Sequence changes in a two-helix interface on a cupin-domain protein

The surface that this minibinder covers is a mixed patch, partly greasy and partly basic. It is formed by the target's first few residues, a short helix near its C-terminus and the tail that follows. The target is the quercetin 2,3-dioxygenase C-terminal cupin domain-containing protein from Mucilaginibacter, and the sequence shown may be only one domain of it. Every structure and every outcome described here is computed, and none has been measured.

Target sequence: MIGFPLRVNYKQQDYIYYIISAPSKKSPTIEILLDGKNHTLILNENKLWMEEAPEENTVLEPGLILAISRAVTLRYPI

Starting binder sequence: SSKKEKIFRKMMRKAKRMAKRALKYLKKIFKSSDVSKEEKKELKAELKFMIKNDIENIKMLAKQFGLKGKKLKKATEAAINDLFEIIEEVEELQ

Folding the sequences together gives this model.
């Protein structure tokens, strides 16, 4: 839900993120805010949301990205 | 105040719509042989977690908006109950 705190559990910790920009059929991208930093996720050929061109010091741990991908897929089913 | 109530009611409808859409998607996944039992279990747990989080956000927003009135309170309780019913349906997936 846009603008509300969303939680994902990873390695027994809750991470709070916000969806800033929701995906559409024209734009299979989503922008999230996590730990005060913006991240752009793009839907790949394997139907996973993966980080696009992460900047230095903003790269998310792969396991956390996968956890967020699962949550995003449930909110915006393919 | 009327605008806040409208926004709040829309949020409750969107939470229910999301939960129902996600459940429908999950039912398709549970019928598929292409998805492992462990992935099905993780998706089930994640959907329950997401719906519970949305319930908490509904309660928090009702407090923050100072929403009052018997009719609105009853509608809010009904929406939360509907979301718990969807959680039960998720639990029953095999």
């Amino acid at each position: 839900m846009i603008g509300f705190p969303l939680r994902v559990n990873y390695k027994q910790q809750d991470y709070i993120y916000y969806i800033i920009s929701a995906p559409s059929k024209k734009s299979p991208t989503i922008e999230i805010l996590l730990d005060g930093k913006n991240h752009t996720l793009i839907l790949n050929e394997n139907k996973l949301w993966m980080e696009e061109a992460p900047e230095e010091n903003t790269v998310l741990e792969p396991g956390l990205i996968l956890a967020i991908s699962r949550a995003v897929t449930l909110r915006y089913p393919i | 105040s009327s605008k806040k109530e409208k926004i709040f009611r829309k949020m409750m409808r969107k939470a229910k719509r999301m939960a129902k859409r996600a459940l429908k998607y999950l039912k398709k996944i549970f019928k598929s042989s292409d998805v492992s039992k462990e992935e099905k279990k993780e998706l089930k747990a994640e959907l329950k977690f997401m719906i519970k989080n949305d319930i908490e956000n509904i309660k928090m927003l009702a407090k923050q908006f100072g929403l009052k009135g018997k009719k609105l309170k009853k509608a809010t309780e009904a929406a939360i109950n509907d979301l718990f019913e969807i959680i039960e349906e998720v639990e029953e997936l095999q």

On the target, Phe4, Pro5, Leu74 and Pro77 offer nonpolar surface, while Arg7, Arg70 and Arg75 supply positive charge. The 94-residue binder meets them with its first two helices. In helix 1, Met11 packs on Phe4, Met18 on Arg75, and Tyr25 on Thr73, Leu74 and Pro77, while Arg21 hydrogen-bonds to the backbone of Arg75. In helix 2, Glu39 and Glu42 form salt bridges with Arg70, Asp54 forms one with Arg75, and Leu43, Glu46 and Met50 pack around the target's helix. Phe49 and Asn53 lie against Arg7, and Asn57 hydrogen-bonds to the backbone of Pro5. This is the first working design, and each variant below is compared with the working design of its moment.

The first variant carries E39Y and M50A, both in helix 2. Glu39 forms a salt bridge with the target's Arg70, and Met50 packs on Ala71, Leu74 and Arg75. Together the changes are predicted to be plainly harmful, so the working design stands. Tyr39 still packs on Arg70 but without the salt bridge, and Ala50 only grazes Arg75. Lost charge pairing and lost nonpolar bulk could each contribute, and the pair cannot be separated.

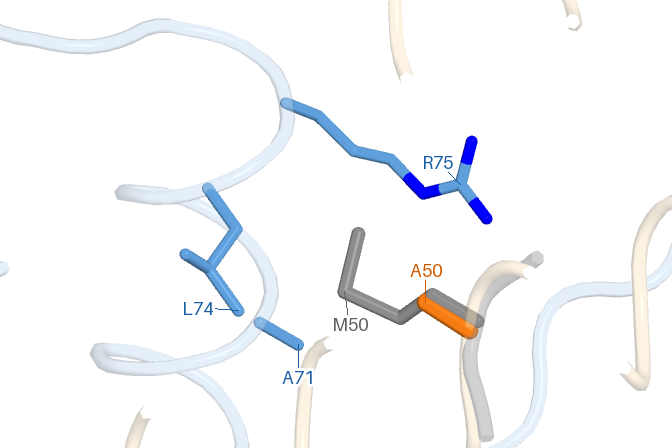
M50A beside the target's Ala71, Leu74 and Arg75, with the old side chain gray, the new one orange and the target's residues blue. These views use one predicted model apiece and draw its polar contacts as dashes; the text follows the consensus of the predictions, so the two can differ.

The next variant is L26F, in helix 1, where Leu26 makes only light contact with the target's Leu74. The change is predicted to be strongly harmful and is not kept. Phe26 has no lasting contact with the target, and the whole binder shifts, bringing Met11 onto Gly3 and both Ala15 and Met18 onto Phe4. These new contacts evidently do not compensate; the larger aromatic ring may simply not fit where leucine did.

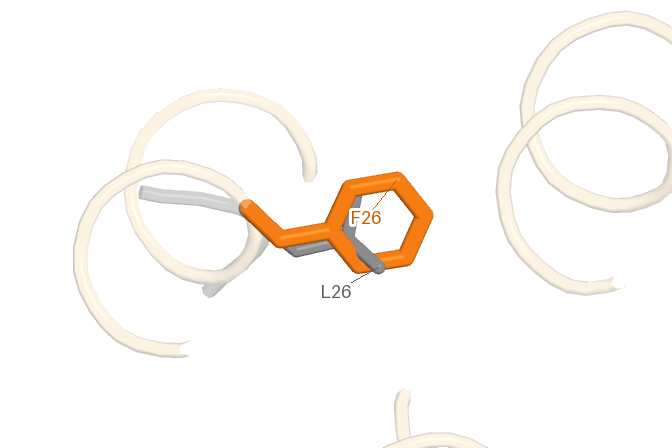
L26F, with the old binder laid onto the new pose and no target residue close enough to be drawn.

M18Y and Y25M are then made together in helix 1. Met18 packs on the target's Arg75, and Tyr25 covers Thr73, Leu74 and Pro77. The double change is predicted to be strongly harmful, and the working design is unchanged. The model no longer places the binder reliably, so no new contacts can be read from it. Loss of the aromatic ring at position 25 is a possible cause, but the change at position 18 cannot be excluded.

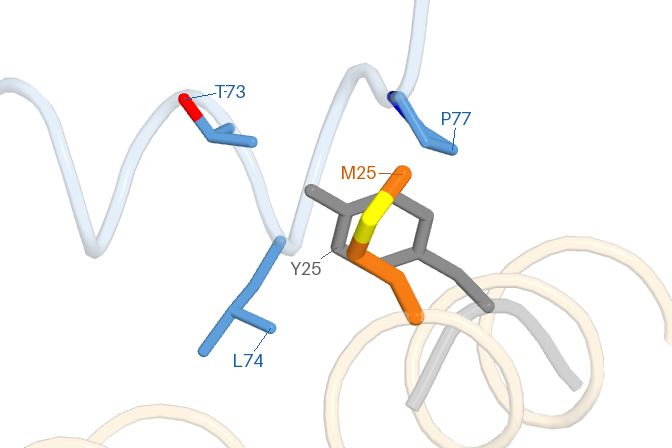
Y25M beside the target's Thr73, Leu74 and Pro77.

E39K returns to Glu39 alone, with its salt bridge to the target's Arg70. This change is predicted to be plainly harmful, and glutamate stays. Lys39 has only slight contact with Arg70, although Asp54 of the binder now packs on Phe4. The likely reason is charge: lysine replaces an attractive partner for arginine with a like-charged one.

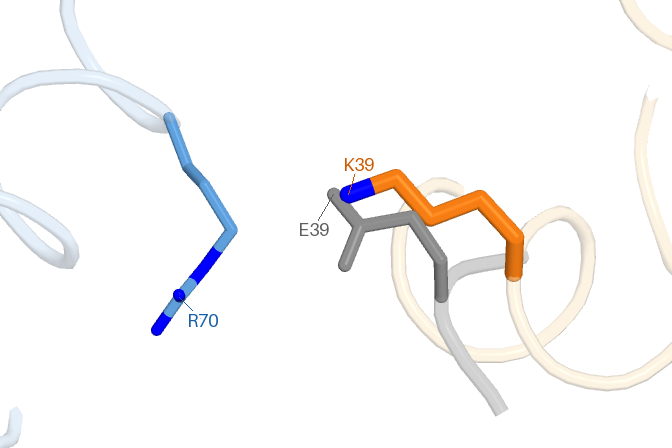
E39K beside the target's Arg70.

L47K alters a helix 2 residue that touches the target's Leu74 only lightly. Despite that modest contact, the change is predicted to be strongly harmful, and it is dropped. The binder's placement becomes uncertain, so the fate of Lys47 is unclear. A charged side chain is probably a poor substitute for a nonpolar one beside Leu74.

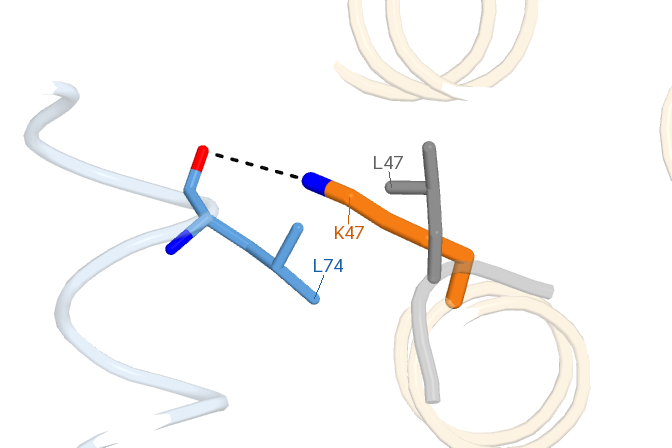
L47K beside the target's Leu74.

R21Q and L43I come as a pair, one in each helix. Arg21 hydrogen-bonds to the backbone of the target's Arg75 and packs on Pro77; Leu43 packs on Arg70 and Leu74. The pair is predicted to be strongly harmful, leaving the working design as it was. Again the model gives no trustworthy placement. Glutamine is shorter than arginine and uncharged, which may weaken the hold at position 21, but the effect of isoleucine is not isolated.

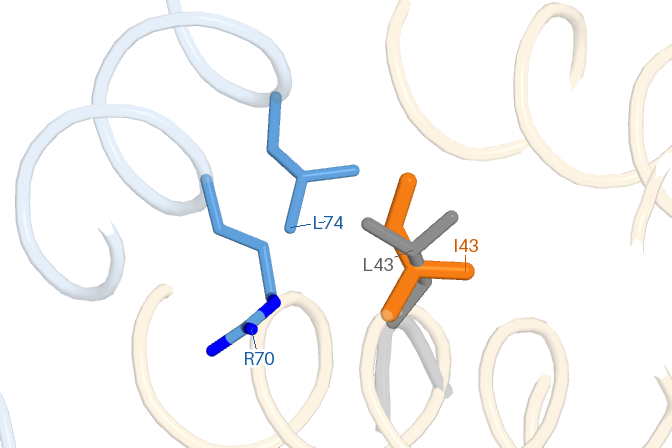
L43I, with the variant laid onto the earlier design's pose, beside the target's Arg70 and Leu74.

A22M enlarges a small helix 1 residue that lightly touches the target's Leu74 and Pro77. It is predicted to be helpful, and Met22 is carried forward in a new working design. Met22 packs on Leu74 and Arg75. The binder also shifts, so that Met11 packs on Gly3, and Met12 and Ala15 on Phe4, while Tyr25 gives up Thr73. The longer nonpolar side chain probably covers surface that alanine leaves open.

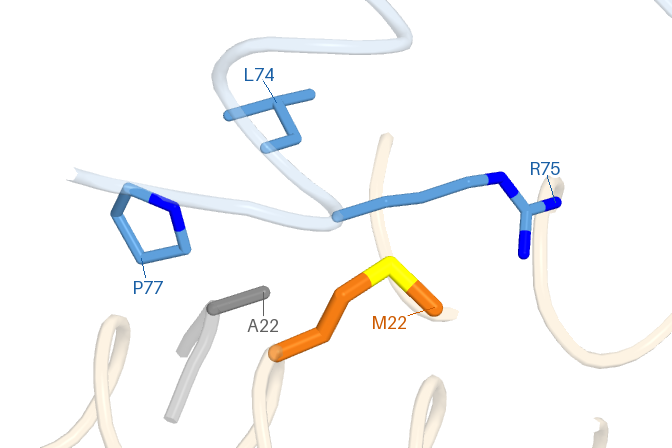
A22M beside the target's Leu74, Arg75 and Pro77.

M11W and R21F place two aromatic residues in helix 1 of this updated design. Met11 now packs on the target's Gly3, and Arg21 on Tyr76 and Pro77. The combination is predicted to be strongly harmful and is set aside. No reliable placement emerges, so the new contacts are unknown. Phenylalanine lacks the charge and polarity of arginine, a plausible weakness at position 21, though tryptophan at position 11 may share the blame.

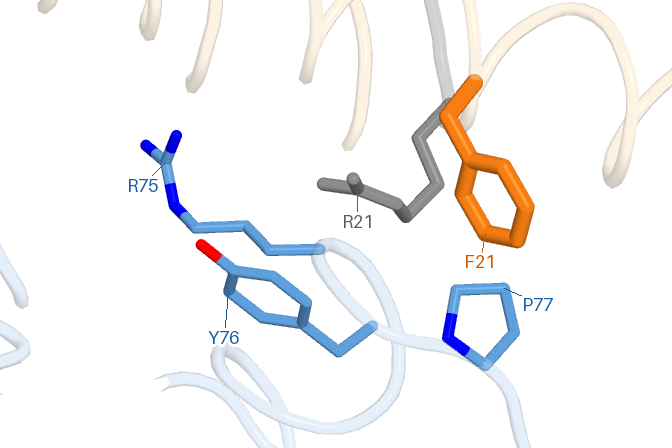
R21F, with the variant laid onto the earlier design's pose, beside the target's Arg75, Tyr76 and Pro77.

E56R concerns a helix 2 residue with no lasting contact to the target. The change is predicted to be harmless, with no real gain or loss, and the working design keeps Glu56. Arg56 forms a salt bridge with the target's Asp14 but also sits close to Arg7, while Met60 gains contact with Pro5 and Leu43 loses Leu74. The attraction to Asp14 may be offset by the like charge of Arg7.

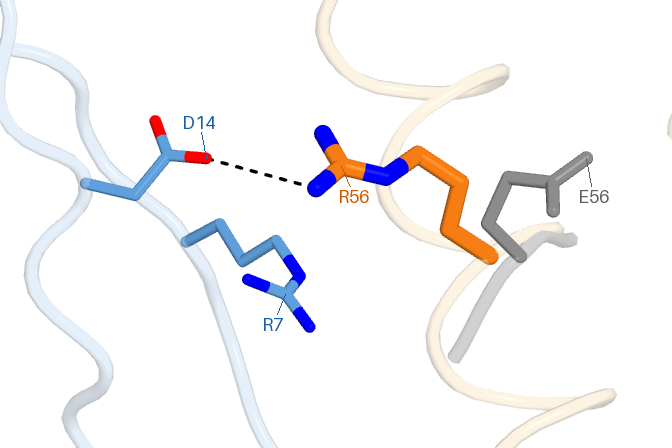
E56R beside the target's Arg7 and Asp14.

Y25R replaces the tyrosine that packs on the target's Leu74 and Pro77. By itself, it is predicted to be strongly harmful, and Tyr25 remains. The binder has no dependable position in the model, so the contacts of Arg25 cannot be given. The loss of an aromatic ring from this nonpolar surface is a reasonable explanation.

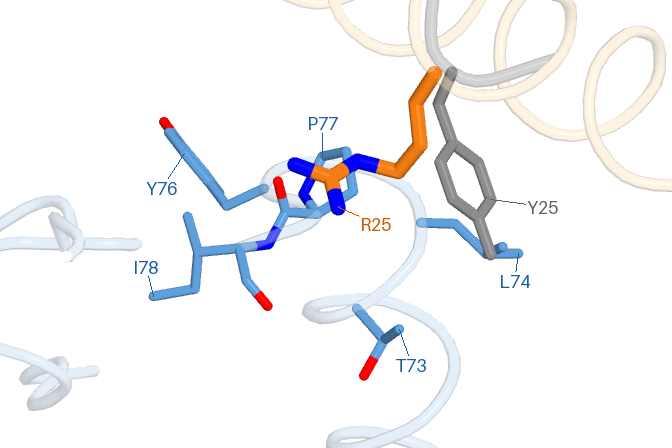
Y25R, with the variant laid onto the earlier design's pose, beside the target's Thr73, Leu74, Tyr76, Pro77 and Ile78.

N57T and M60D are made together near the end of helix 2. Asn57 packs on the target's Phe4 and Pro5 and hydrogen-bonds to Arg7 and to the backbone of Pro5; Met60 has no lasting contact. The pair is predicted to be helpful, and both changes enter the working design. Thr57 keeps the packing and the bond to Arg7 but not the one to Pro5, and Asp60 forms a salt bridge with Arg7. Met11 and Met12 lose their packing on Gly3 and Phe4. The new charge pairing is the likeliest benefit, though the two changes are not tested apart.

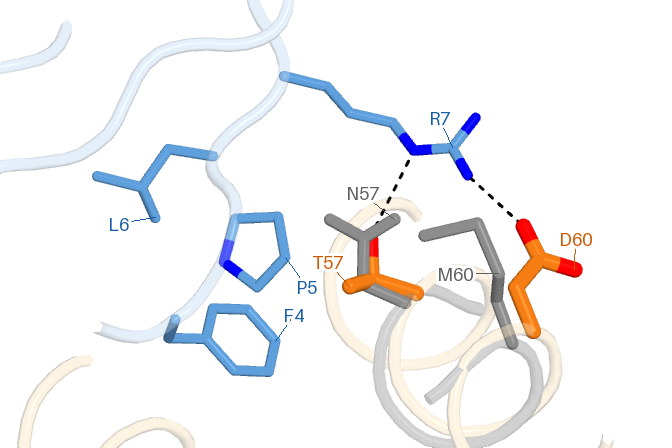
N57T and M60D beside the target's Phe4, Pro5, Leu6 and Arg7.

M11R and E46D are tried in this design. Met11 loosely touches the target's Ile2, Gly3 and Phe4, while Glu46 packs on Arg70 and Leu74 and forms a salt bridge with Arg70. The two are predicted to be strongly harmful together, and neither is retained. Arg11 finds no lasting contact, Asp46 pairs with Arg7 instead of Arg70, and Leu47 and Leu61 lose Leu74 and Pro5. Aspartate's shorter side chain may explain the lost hold on Arg70, but the share of each change is unknown.

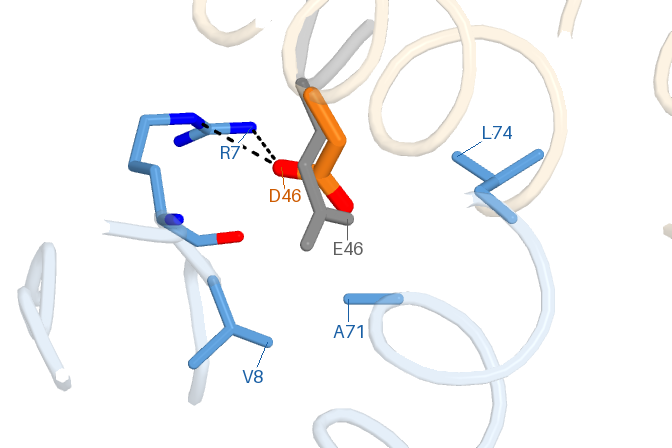
E46D, with the old binder laid onto the new pose, beside the target's Arg7, Val8, Ala71 and Leu74.

K14I and M18Q fall in helix 1, near the target's first residues. Lys14 packs on Phe4, and Met18 on Phe4 and Leu6. The pair is predicted to be plainly harmful, and the working design stays as it is. Ile14 keeps Phe4, whereas Gln18 exchanges its packing for hydrogen bonds to Arg75 and Tyr76, and Arg21 loses Tyr76. Those bonds may not repay the lost nonpolar contact, although K14I could also matter.

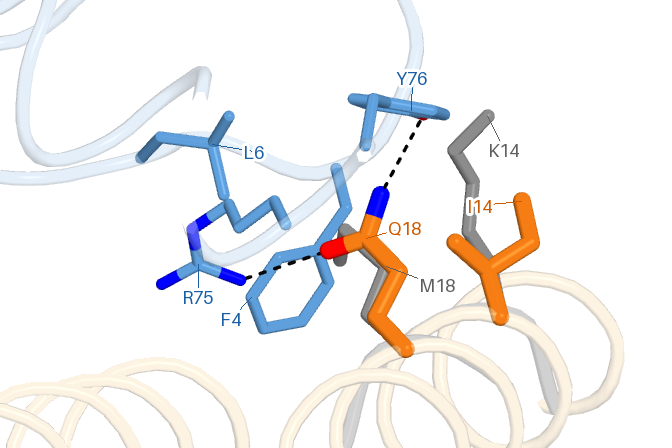
M18Q and K14I beside the target's Phe4, Leu6, Arg75 and Tyr76.

M11F tests an aromatic side chain where Met11 lies loosely against the target's Ile2, Gly3 and Phe4. It is predicted to be harmless, essentially neutral, and methionine is kept. Phe11 packs more firmly, on Met1, Gly3 and Phe4. The fuller contact at this edge apparently adds little.

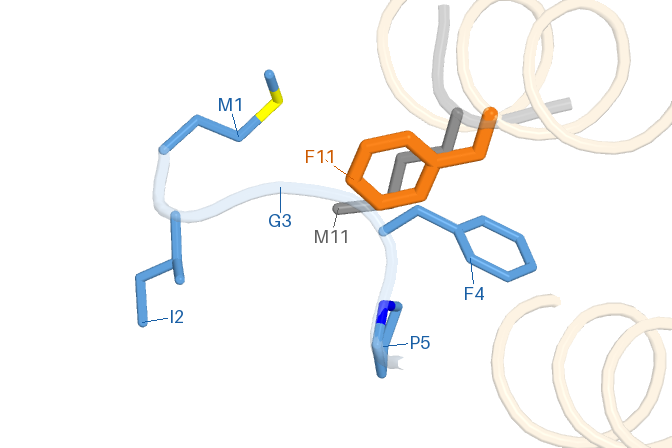
M11F beside the target's Met1, Ile2, Gly3, Phe4 and Pro5.

K14H and L61F affect both helices: Lys14 packs on the target's Phe4, and Leu61 on Pro5. Their combination is predicted to be plainly harmful and is not adopted. Yet His14 still packs on Phe4 and Phe61 on Pro5, while Met11 gains Phe4 and Met18 gains Arg75. The contacts do not explain the loss.

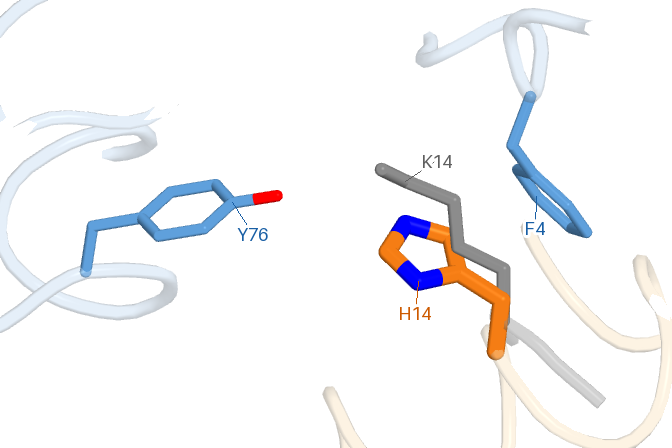
K14H beside the target's Phe4 and Tyr76.

Y25R is also made in the working design that carries Met22, Thr57 and Asp60. Tyr25 again packs on the target's Leu74 and Pro77. The change is predicted to be strongly harmful here too, and tyrosine stays. This time the placement can be read: Arg25 keeps Pro77 but loses Leu74, Arg21 loses Tyr76, and Leu47 loses Leu74. Loss of the aromatic ring remains a fitting explanation.

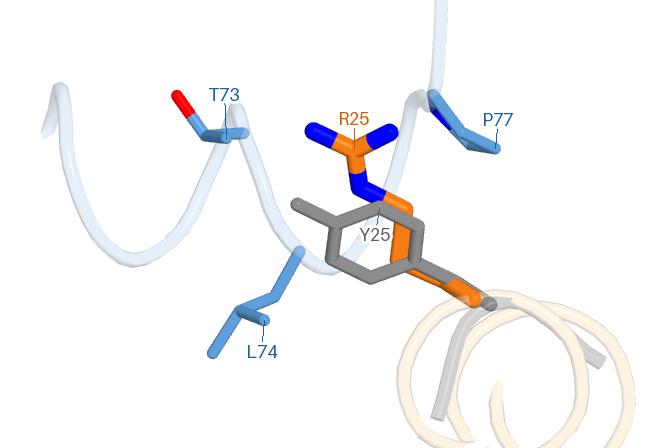
Y25R beside the target's Thr73, Leu74 and Pro77.

The best design overall is therefore the starting binder with A22M, N57T and M60D, and it is predicted to be a large improvement on the start.

Best binder sequence: SSKKEKIFRKMMRKAKRMAKRMLKYLKKIFKSSDVSKEEKKELKAELKFMIKNDIETIKDLAKQFGLKGKKLKKATEAAINDLFEIIEEVEELQ

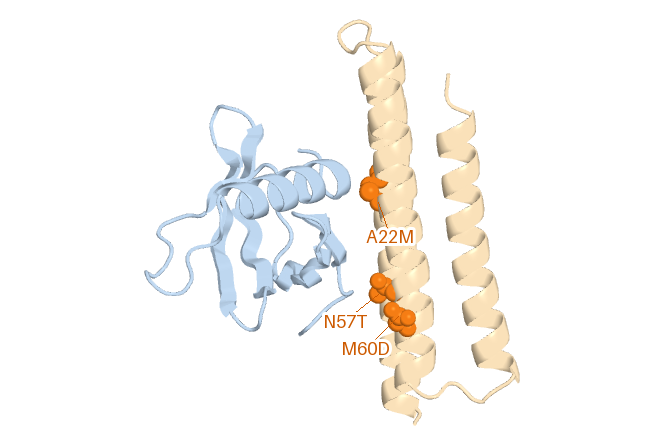
The whole final complex, with the target pale blue, the binder pale orange and the side chains that differ from the start shown as orange spheres.

From a binder, this target seems to want a nonpolar core edged with well-placed charge. Around Leu74 and Pro77, the predictions favor tyrosine at position 25, where arginine fails twice and methionine fails in a pair. They also favor methionine at position 22 and leucine at positions 26 and 47, and they disfavor phenylalanine at 26 and lysine at 47. Near the target's arginines, they favor acids: glutamate at position 39 in the starting design, where lysine does harm, and, less certainly, aspartate at position 60 facing Arg7, since it arrived with threonine at 57. In the best model Glu46 pairs with Arg70 and Asp54 with Arg75. Keeping Arg21, Leu43, Glu46 and Met50 looks prudent, as do Lys14, Met18 and Leu61, but their replacements were tested only in pairs. Positions 11 and 56 appear more tolerant, since M11F and E56R alone are neutral. What the predictions advise against is positive charge facing Arg70, charge in the nonpolar contacts with Leu74, and the assumption that more contact always means stronger binding.